Shaping a minibinder for a DUF3127 domain-containing protein

A tryptophan, with its broad aromatic ring, is the most distinctive residue of this site on a DUF3127 domain-containing protein, a surface made mostly of strands. None of the binders here has been made or tested, so structures and outcomes alike are computed.

Target sequence: MEIKGTIKKISATVQISERFRKREFVVEYASNPDYPQPLQFEMVQDRCELLDPFQEGQQVEISFDLRGREWTNPQGQVKYFNTLQAWKLVAEKSSANPAAPKPAKTETGPIPQEQPGWLENETSDDLPF

Starting 63-residue binder: GKATFKDFQELFDAFYDKNPDAAEEFADILLEGDEDDAKAFVKANGADISDEAVEAFFEYIAS

Predicted structure:
């Protein structure tokens, strides 16, 4: 499935194990401009790198799969989880304007690609710290 | 010593090999940041991941 939207947030890659890593990002989808929908997507494994050339505020087309799961907790409550697993990200026109830097609060903006924050995967032997 | 983040990673990979769908579900619970749900999920699915290993993941994320 494909949608078009504006990147709202790009999170740092989380290396959960040696063989499994995830990177979450939020795209604001607004087929009706009056009702923007913040959708959280994830990239897994090597696809986490697909976000490296992109920035918050950029317009993109996202190709993704829908995944759903059910989990029953120890109290017998059933929970449902839906995941938007992206596998392709393409810049949409020049409306992705990287020349407009914002000097205000940068949570994970342009720094996550160069400065991955606290979740550093700079290896020493086991843990980078 | 105690459980480390590396210990957690090895246990996660073993769980992933055994039940990949459950392991992916566990990863989503971990990233939501609810440690109690993560520990409960491990027990409910019979994963061989200690409470100490789960705690090591959350300490790593927080550091």
């Amino acid at each position: 499935m494909e949608i078009k939207g504006t990147i709202k947030k790009i999170s740092a890659t989380v290396q959960i194990s040696e063989r499994f890593r995830k990177r979450e990002f939020v795209v604001e989808y607004a087929s009706n401009p009056d009702y923007p929908q913040p959708l959280q997507f994830e990239m897994v494994q090597d696809r986490c790198e697909l976000l490296d050339p992109f920035q918050e505020g950029q317009q993109v087309e996202i190709s993704f799969d829908l995944r759903g799961r059910e989990w029953t907790n120890p109290q017998g409550q059933v929970k449902y989880f839906n995941t938007l697993q992206a596998w392709k990200l393409v810049a949409e026109k020049s409306s992705a304007n990287p020349a407009a830097p914002k000097p205000a609060k940068t949570e994970t903006g342009p720094i996550p690609q160069e400065q991955p924050g606290w979740l550093e995967n700079e290896t020493s032997d086991d843990l980078p710290f | 010593g105690k459980a480390t983040f590396k210990d957690f990673q090895e246990l996660f990979d073993a769980f992933y090999d055994k039940n990949p769908d459950a392991a992916e579900e566990f990863a989503d619970i971990l990233l939501e940041g609810d440690e109690d749900d993560a520990k409960a999920f491990v027990k409910a699915n019979g994963a061989d991941i200690s409470d100490e290993a789960v705690e090591a993941f959350f300490e790593y994320i927080a550091s």

Binder helix 1 covers target Ile16 to Phe20, helix 2 meets target Phe20, Lys22 and Arg69, and helix 3 reaches target Trp71 and Lys79. Each candidate makes replacements in the baseline, the best binder so far, and they carry forward only if it becomes the new baseline.

What do Leu11Ala, Glu32Ser and Ile61Arg do to the starting binder?

Prediction: Binding is computed to stay about the same. Arg61 in helix 4 gains packing against target Val14, Ser32 gives up a faint contact with target Phe81, and position 11 stays off the interface.

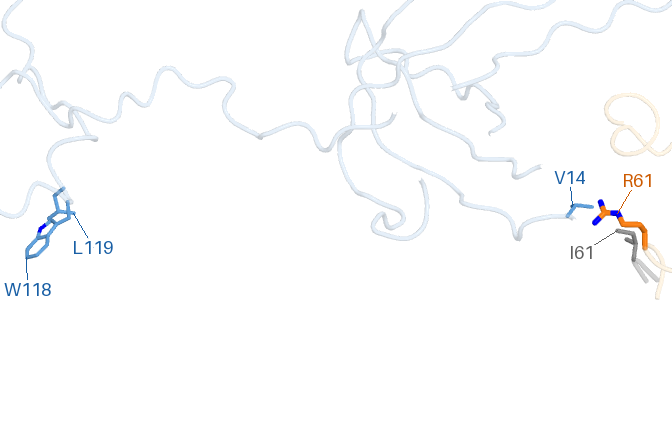
Ile61Arg is shown with the old side chain gray, the new one orange, and target Val14, Trp118 and Leu119 blue. Dashes in these pictures mark polar contacts in a single prediction; the text goes by what most predictions agree on, which may be fewer bonds.

How do Ala3Met and Ser63Gly fare?

Prediction: Little change in affinity is expected. Both sit in the binder's terminal loops, without lasting target contact before or after.

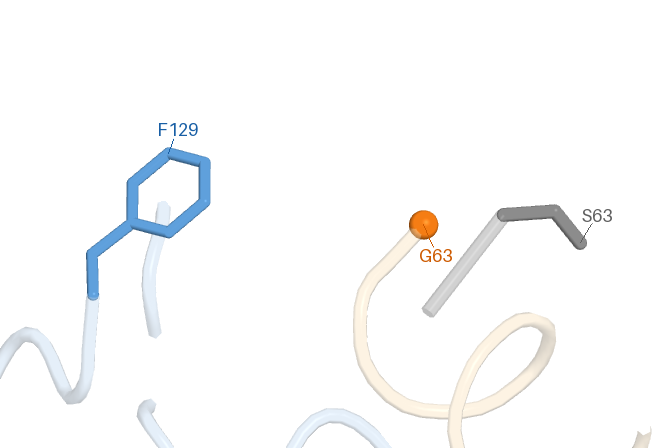
Ser63Gly is shown with target Phe129.

What follows from Asn45Gln, Tyr60Glu and Ile61Met?

Prediction: The set is computed to be neutral. Position 45 loses a glancing contact with target Trp71, Met61 only grazes target Val14, and position 60 holds no steady contact.

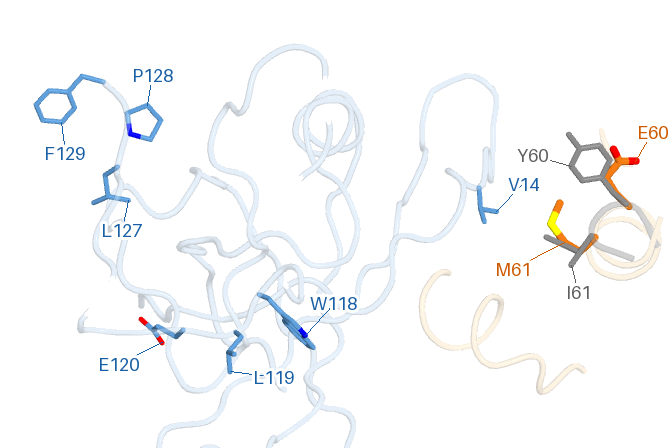
Tyr60Glu and Ile61Met appear with target residues including Val14, Trp118 and Phe129.

What about Ala27Val with Tyr60Phe?

Prediction: Predicted binding hardly moves. Val27 in helix 2 rests more fully on target Ile16 and Phe20, and Phe60 stays clear. Contacts elsewhere are both gained and lost, perhaps cancelling out.

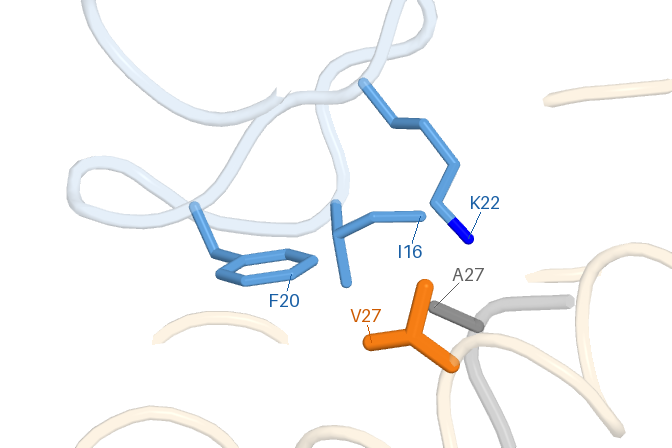
Ala27Val is drawn with target Ile16, Phe20 and Lys22.

What is the effect of Glu32Tyr and Ala44Gln?

Prediction: The pair is predicted to strengthen binding greatly and becomes the baseline. Where Glu32 only brushes target Phe81, Tyr32 in helix 2 packs against target Glu24, Phe81 and Thr83 and hydrogen-bonds to target Glu24 and Glu42. A neutral ring with a hydroxyl plausibly suits this acidic patch better than another acid. In helix 3, Gln44 reaches further than alanine, hydrogen-bonding to target Trp71 and the backbone of target Thr72. Neither replacement can be credited alone.

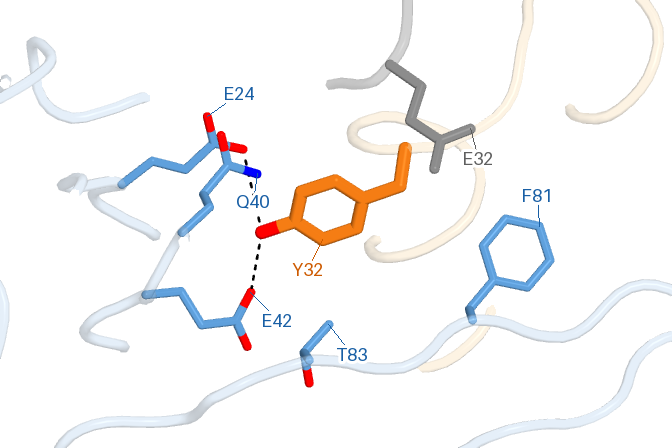
Glu32Tyr is shown with target Glu24, Gln40, Glu42, Phe81 and Thr83.

How does this baseline respond to Asp28Glu and Gln44Val?

Prediction: They are expected to reduce affinity sharply. No reliable bound structure emerges, so any explanation is tentative. Valine cannot form the side-chain hydrogen bonds of Gln44, and lengthening Asp28 may disturb its salt bridges to target Lys22 and Arg69.

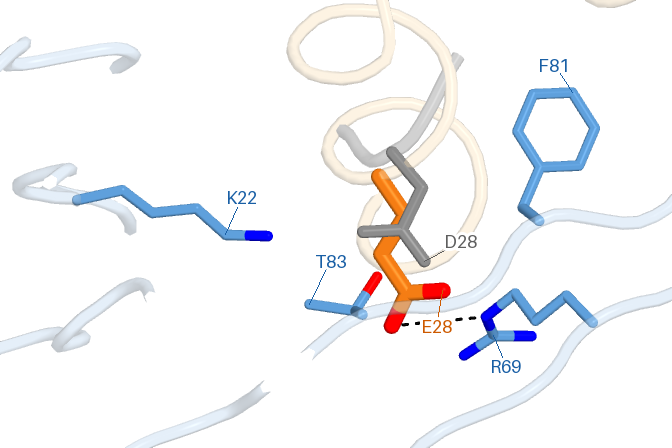
Asp28Glu appears with target Lys22, Arg69, Phe81 and Thr83.

What happens with Phe8Trp, Asp17Pro and Tyr32Phe?

Prediction: This candidate is computed to be highly unfavorable, and its placement is uncertain. Proline removes the charge that pairs Asp17 with target Arg19 and may distort helix 1. Phe32 lacks the hydroxyl that bonds to the target's glutamates, while Trp8 adds bulk near target Ile16.

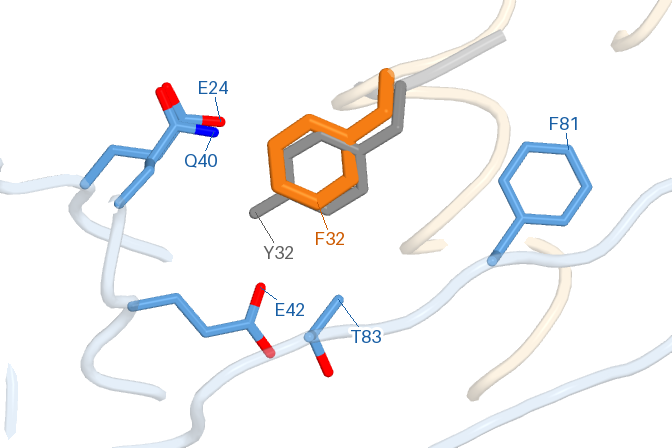
Tyr32Phe, overlaid on the baseline's pose, is shown with target Glu24, Gln40, Glu42, Phe81 and Thr83.

Where do Ile29Val and Gln44Ala lead?

Prediction: Together they are predicted to weaken binding greatly. The shorter Val29 keeps target Phe81 but loses target Trp71, and Ala44 forfeits the hydrogen bonds to target Trp71 and Thr72. Both retreat from the tryptophan, suggesting that it is an anchor.

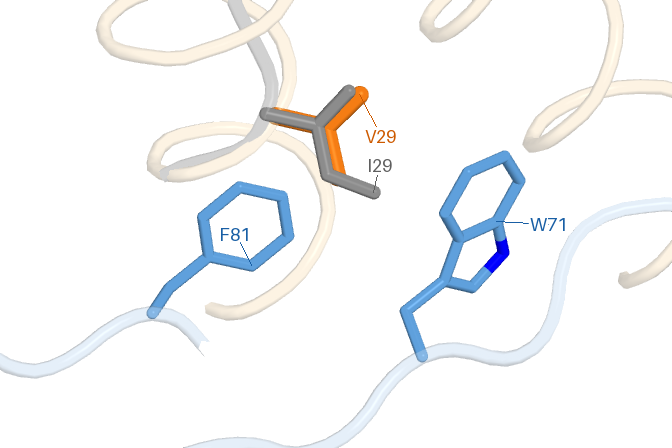
Ile29Val is drawn with target Trp71 and Phe81.

What comes of Asp28Glu with Asp37Phe?

Prediction: A large reduction in affinity is expected. Glu28 loses the salt bridge to target Lys22 while staying near the like charge of target Glu42. Phe37 lies against target Trp71 and Phe81 but gives up the salt bridge to target Lys79. The new packing apparently cannot repay the lost charge pairs.

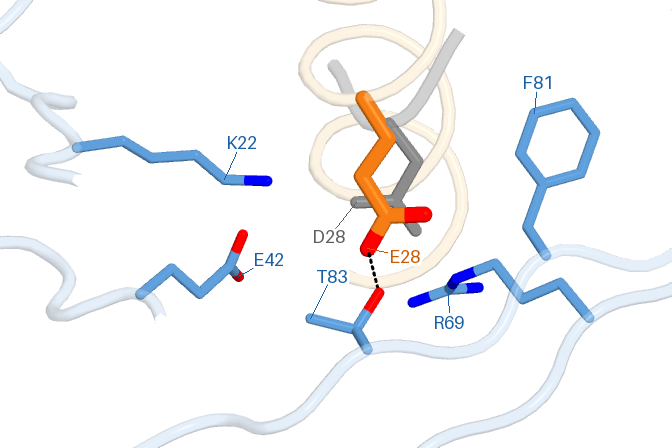
Asp28Glu is shown with target Lys22, Glu42, Arg69, Phe81 and Thr83.

How do Phe8Val and Ala40Pro compare with the baseline?

Prediction: They are computed to be strongly unfavorable. Val8 loses a light touch on target Ile16, and helix 1 sheds hydrogen bonds to target Gln15, Glu18 and Arg19. Pro40 still meets target Trp71 and Pro74, but may strain helix 3.

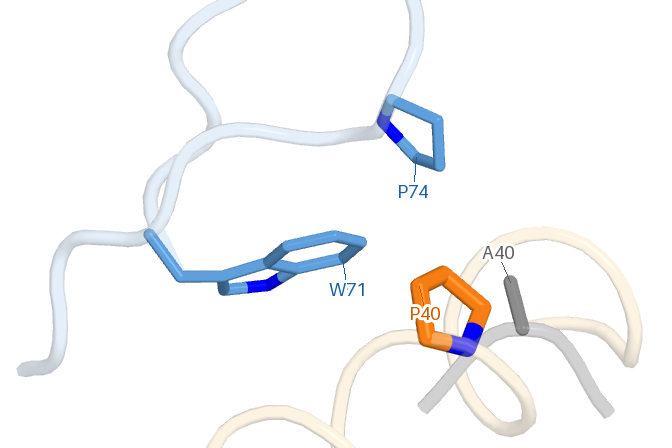
Ala40Pro appears with target Trp71 and Pro74.

What do Phe5Pro, Glu24Lys and Asp37Lys bring?

Prediction: Binding is predicted to weaken severely, with no dependable model of the complex. In the baseline, binder Glu24 and Asp37 pair with target Arg69 and Lys79, which would probably repel lysines. Pro5 may also unsettle helix 1.

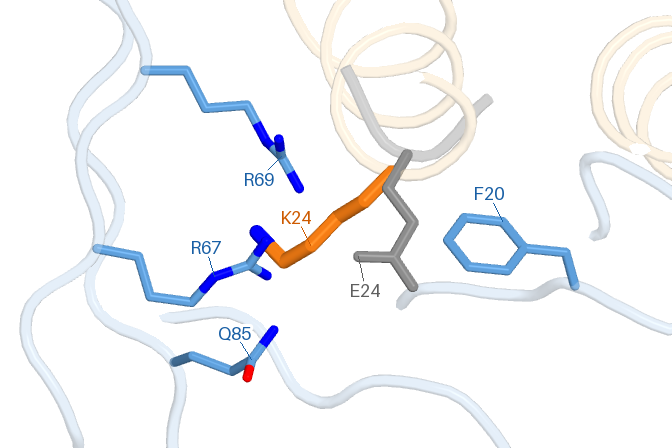
Glu24Lys, overlaid on the baseline's pose, is shown with target Phe20, Arg67, Arg69 and Gln85.

What about Gln9Met, Asp13Glu and Glu55Asp?

Prediction: The set is expected to reduce affinity. Met9 adds packing against target Ile16 but loses the hydrogen bond to the backbone of target Gln15, a possible cause. Glu13 keeps much the same hold on target Ser17 to Arg19, and position 55 is off the interface.

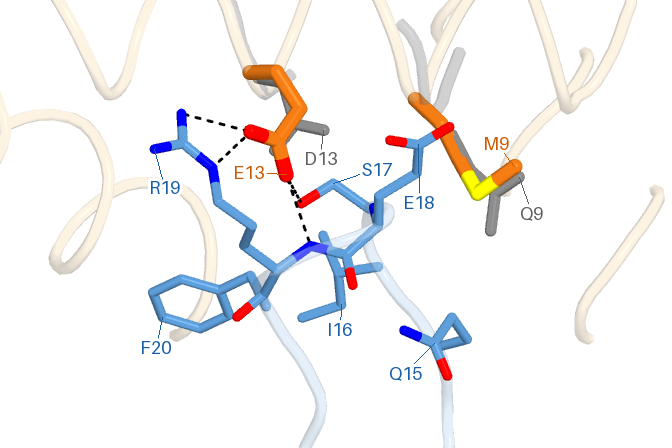
Asp13Glu and Gln9Met are drawn with target Gln15 through Phe20.

How do Asp13Lys, Asp21Trp and Tyr32Leu fare?

Prediction: The computed effect is very unfavorable, and the binder cannot be placed reliably. Lys13 reverses a charge that pairs with target Arg19, Leu32 cannot reproduce the tyrosine's hydrogen bonds, and Trp21 adds bulk near target Arg69. Any of these could contribute.

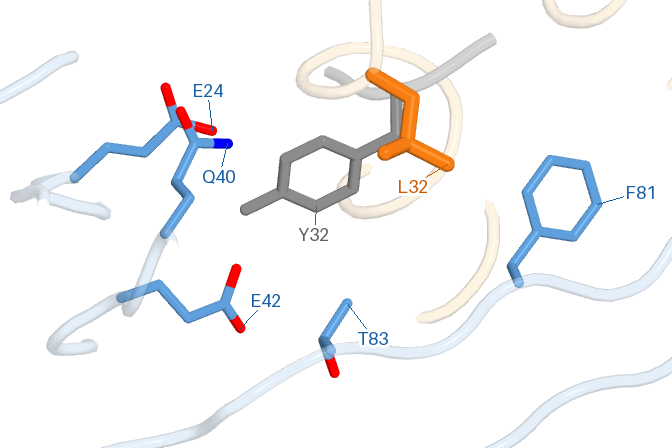
Tyr32Leu appears with target Glu24, Gln40, Glu42, Phe81 and Thr83.

What happens with Glu25Leu and Ile61Met?

Prediction: This pair is expected to enhance affinity and becomes the baseline. Glu25 in helix 2 leans only on target Arg69, whereas Leu25 also reaches target Trp71 and Phe81, whose rings suit a nonpolar neighbor. Met61 settles more fully against target Val14. Since Ile61Met also occurs in an earlier neutral candidate, leucine may matter more, though nothing isolates it.

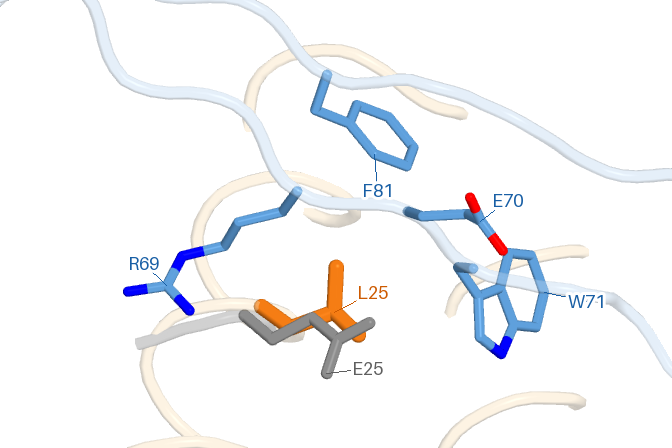
Glu25Leu is shown with target Arg69, Glu70, Trp71 and Phe81.

What follows from Leu25Gln and Met61Gln?

Prediction: They are predicted to weaken binding. Gln25 gains a hydrogen bond to the backbone of target Glu70 but leaves both aromatic rings, and Gln61 only skims target Val14. Nonpolar packing seems the better fit for this pair of positions.

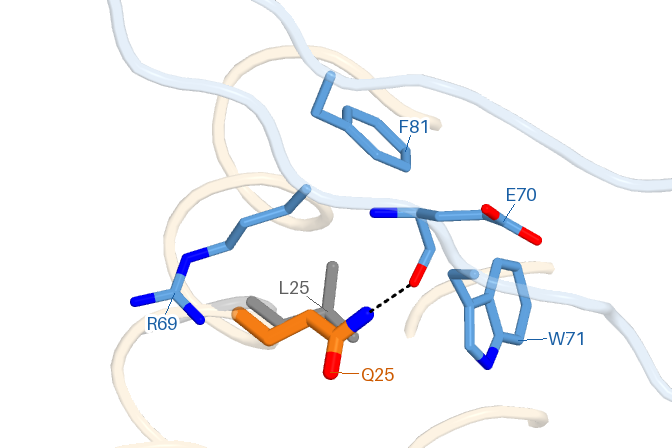
Leu25Gln is drawn with target Arg69, Glu70, Trp71 and Phe81.

What is the effect of Tyr32Ile and Asp37Glu?

Prediction: The candidate is computed to be unfavorable. Ile32 retains only target Phe81, losing the hydrogen bonds to target Glu24 and Glu42. Glu37 preserves the contacts with target Trp71 and Lys79, making the missing tyrosine the likelier cause.

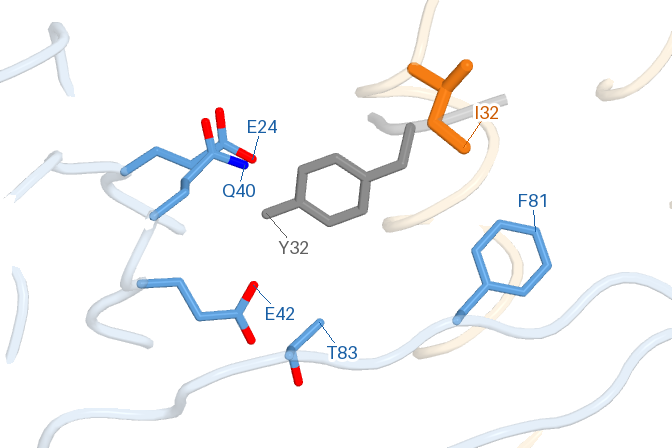
Tyr32Ile appears with target Glu24, Gln40, Glu42, Phe81 and Thr83.

Where do Lys2Pro, Ala14Asp and Glu35Arg lead?

Prediction: Binding is predicted to strengthen, and this candidate becomes the baseline. These positions, in the opening loop, helix 1 and helix 3, have no lasting target contact before or after, so the contacts do not explain the gain.

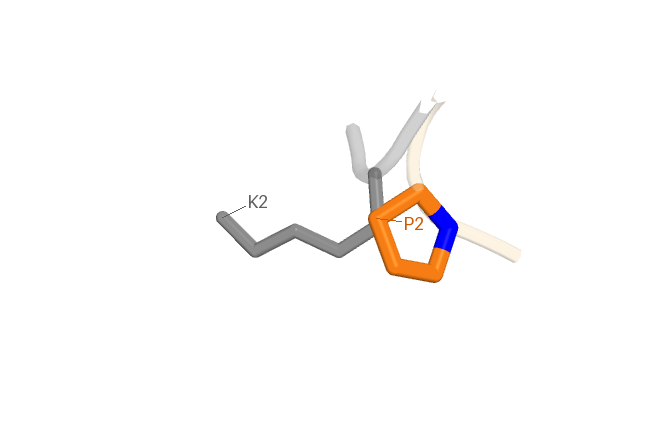
Lys2Pro is shown with the old binder overlaid on the new pose and no target residue near enough to draw.

What comes of Ala62Ser and Ser63Gln?

Prediction: Expected affinity is essentially unchanged. Neither the old nor the new residues at the binder's tail engage the target steadily.

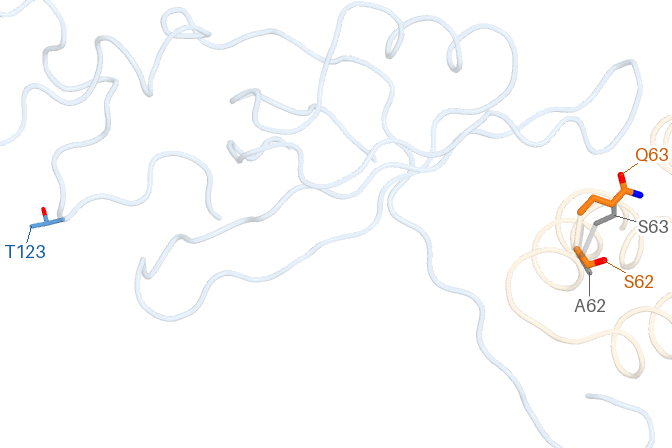
Ser63Gln and Ala62Ser are drawn with target Thr123.

How does the baseline respond to Ala27Leu and Ala62Gln?

Prediction: They are expected to reduce affinity. Leu27 adds target Ile16 to its contact with target Phe20, but binder Glu24 leaves that ring and binder Asp13 loses its salt bridge and hydrogen bond to target Arg19. Gln62 remains off the interface, so the bulkier leucine may be displacing its neighbors.

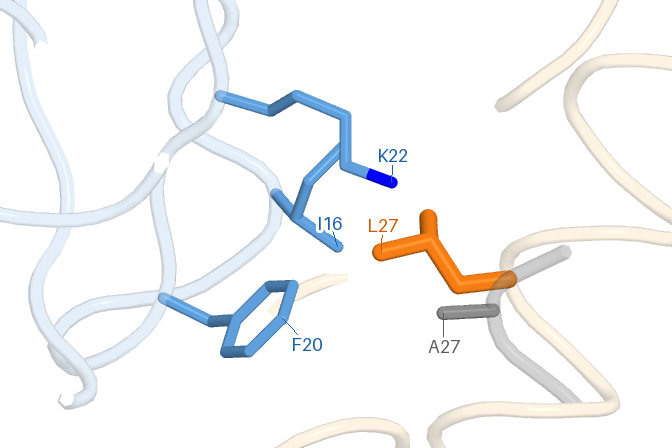
Ala27Leu is shown with target Ile16, Phe20 and Lys22.

The best design overall carries Lys2Pro, Ala14Asp, Glu25Leu, Glu32Tyr, Glu35Arg, Ala44Gln and Ile61Met. It is computed to be far more favorable than the start, with a confidently modelled interface.

Final sequence: GPATFKDFQELFDDFYDKNPDAAELFADILLYGDRDDAKAFVKQNGADISDEAVEAFFEYMAS

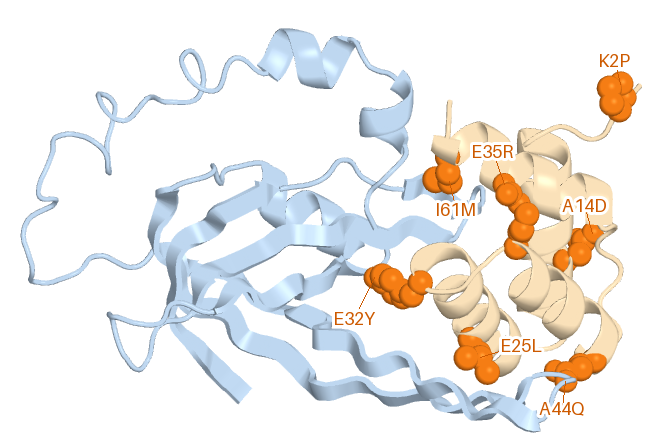
The final complex shows the target in pale blue, the binder in pale orange, and side chains that differ from the start as orange spheres.

What does this target want from a binder?

The predictions favor surrounding target Trp71 and Phe81 with the binder's nonpolar Leu25, Ile29, Ala40 and Phe41, alongside hydrogen-bonding Gln44. They favor tyrosine at binder position 32, offering a ring to target Phe81 and a hydroxyl to the acidic patch. Across the site, binder Phe12, Tyr16 and a small residue at 27 cover target Phe20, binder Gln9 bonds to the target backbone, and binder Met61 meets target Val14.

They also favor keeping the binder's acids opposite the target's bases: Asp13 and Asp17 for Arg19, Glu24 for Arg69, Asp28 for Lys22, and Asp37 for Lys79. They argue against reversing those charges, lengthening Asp28, replacing Tyr32 or Gln44, and putting proline in the contacting helices. Because every candidate combines replacements, each single-position preference remains an inference.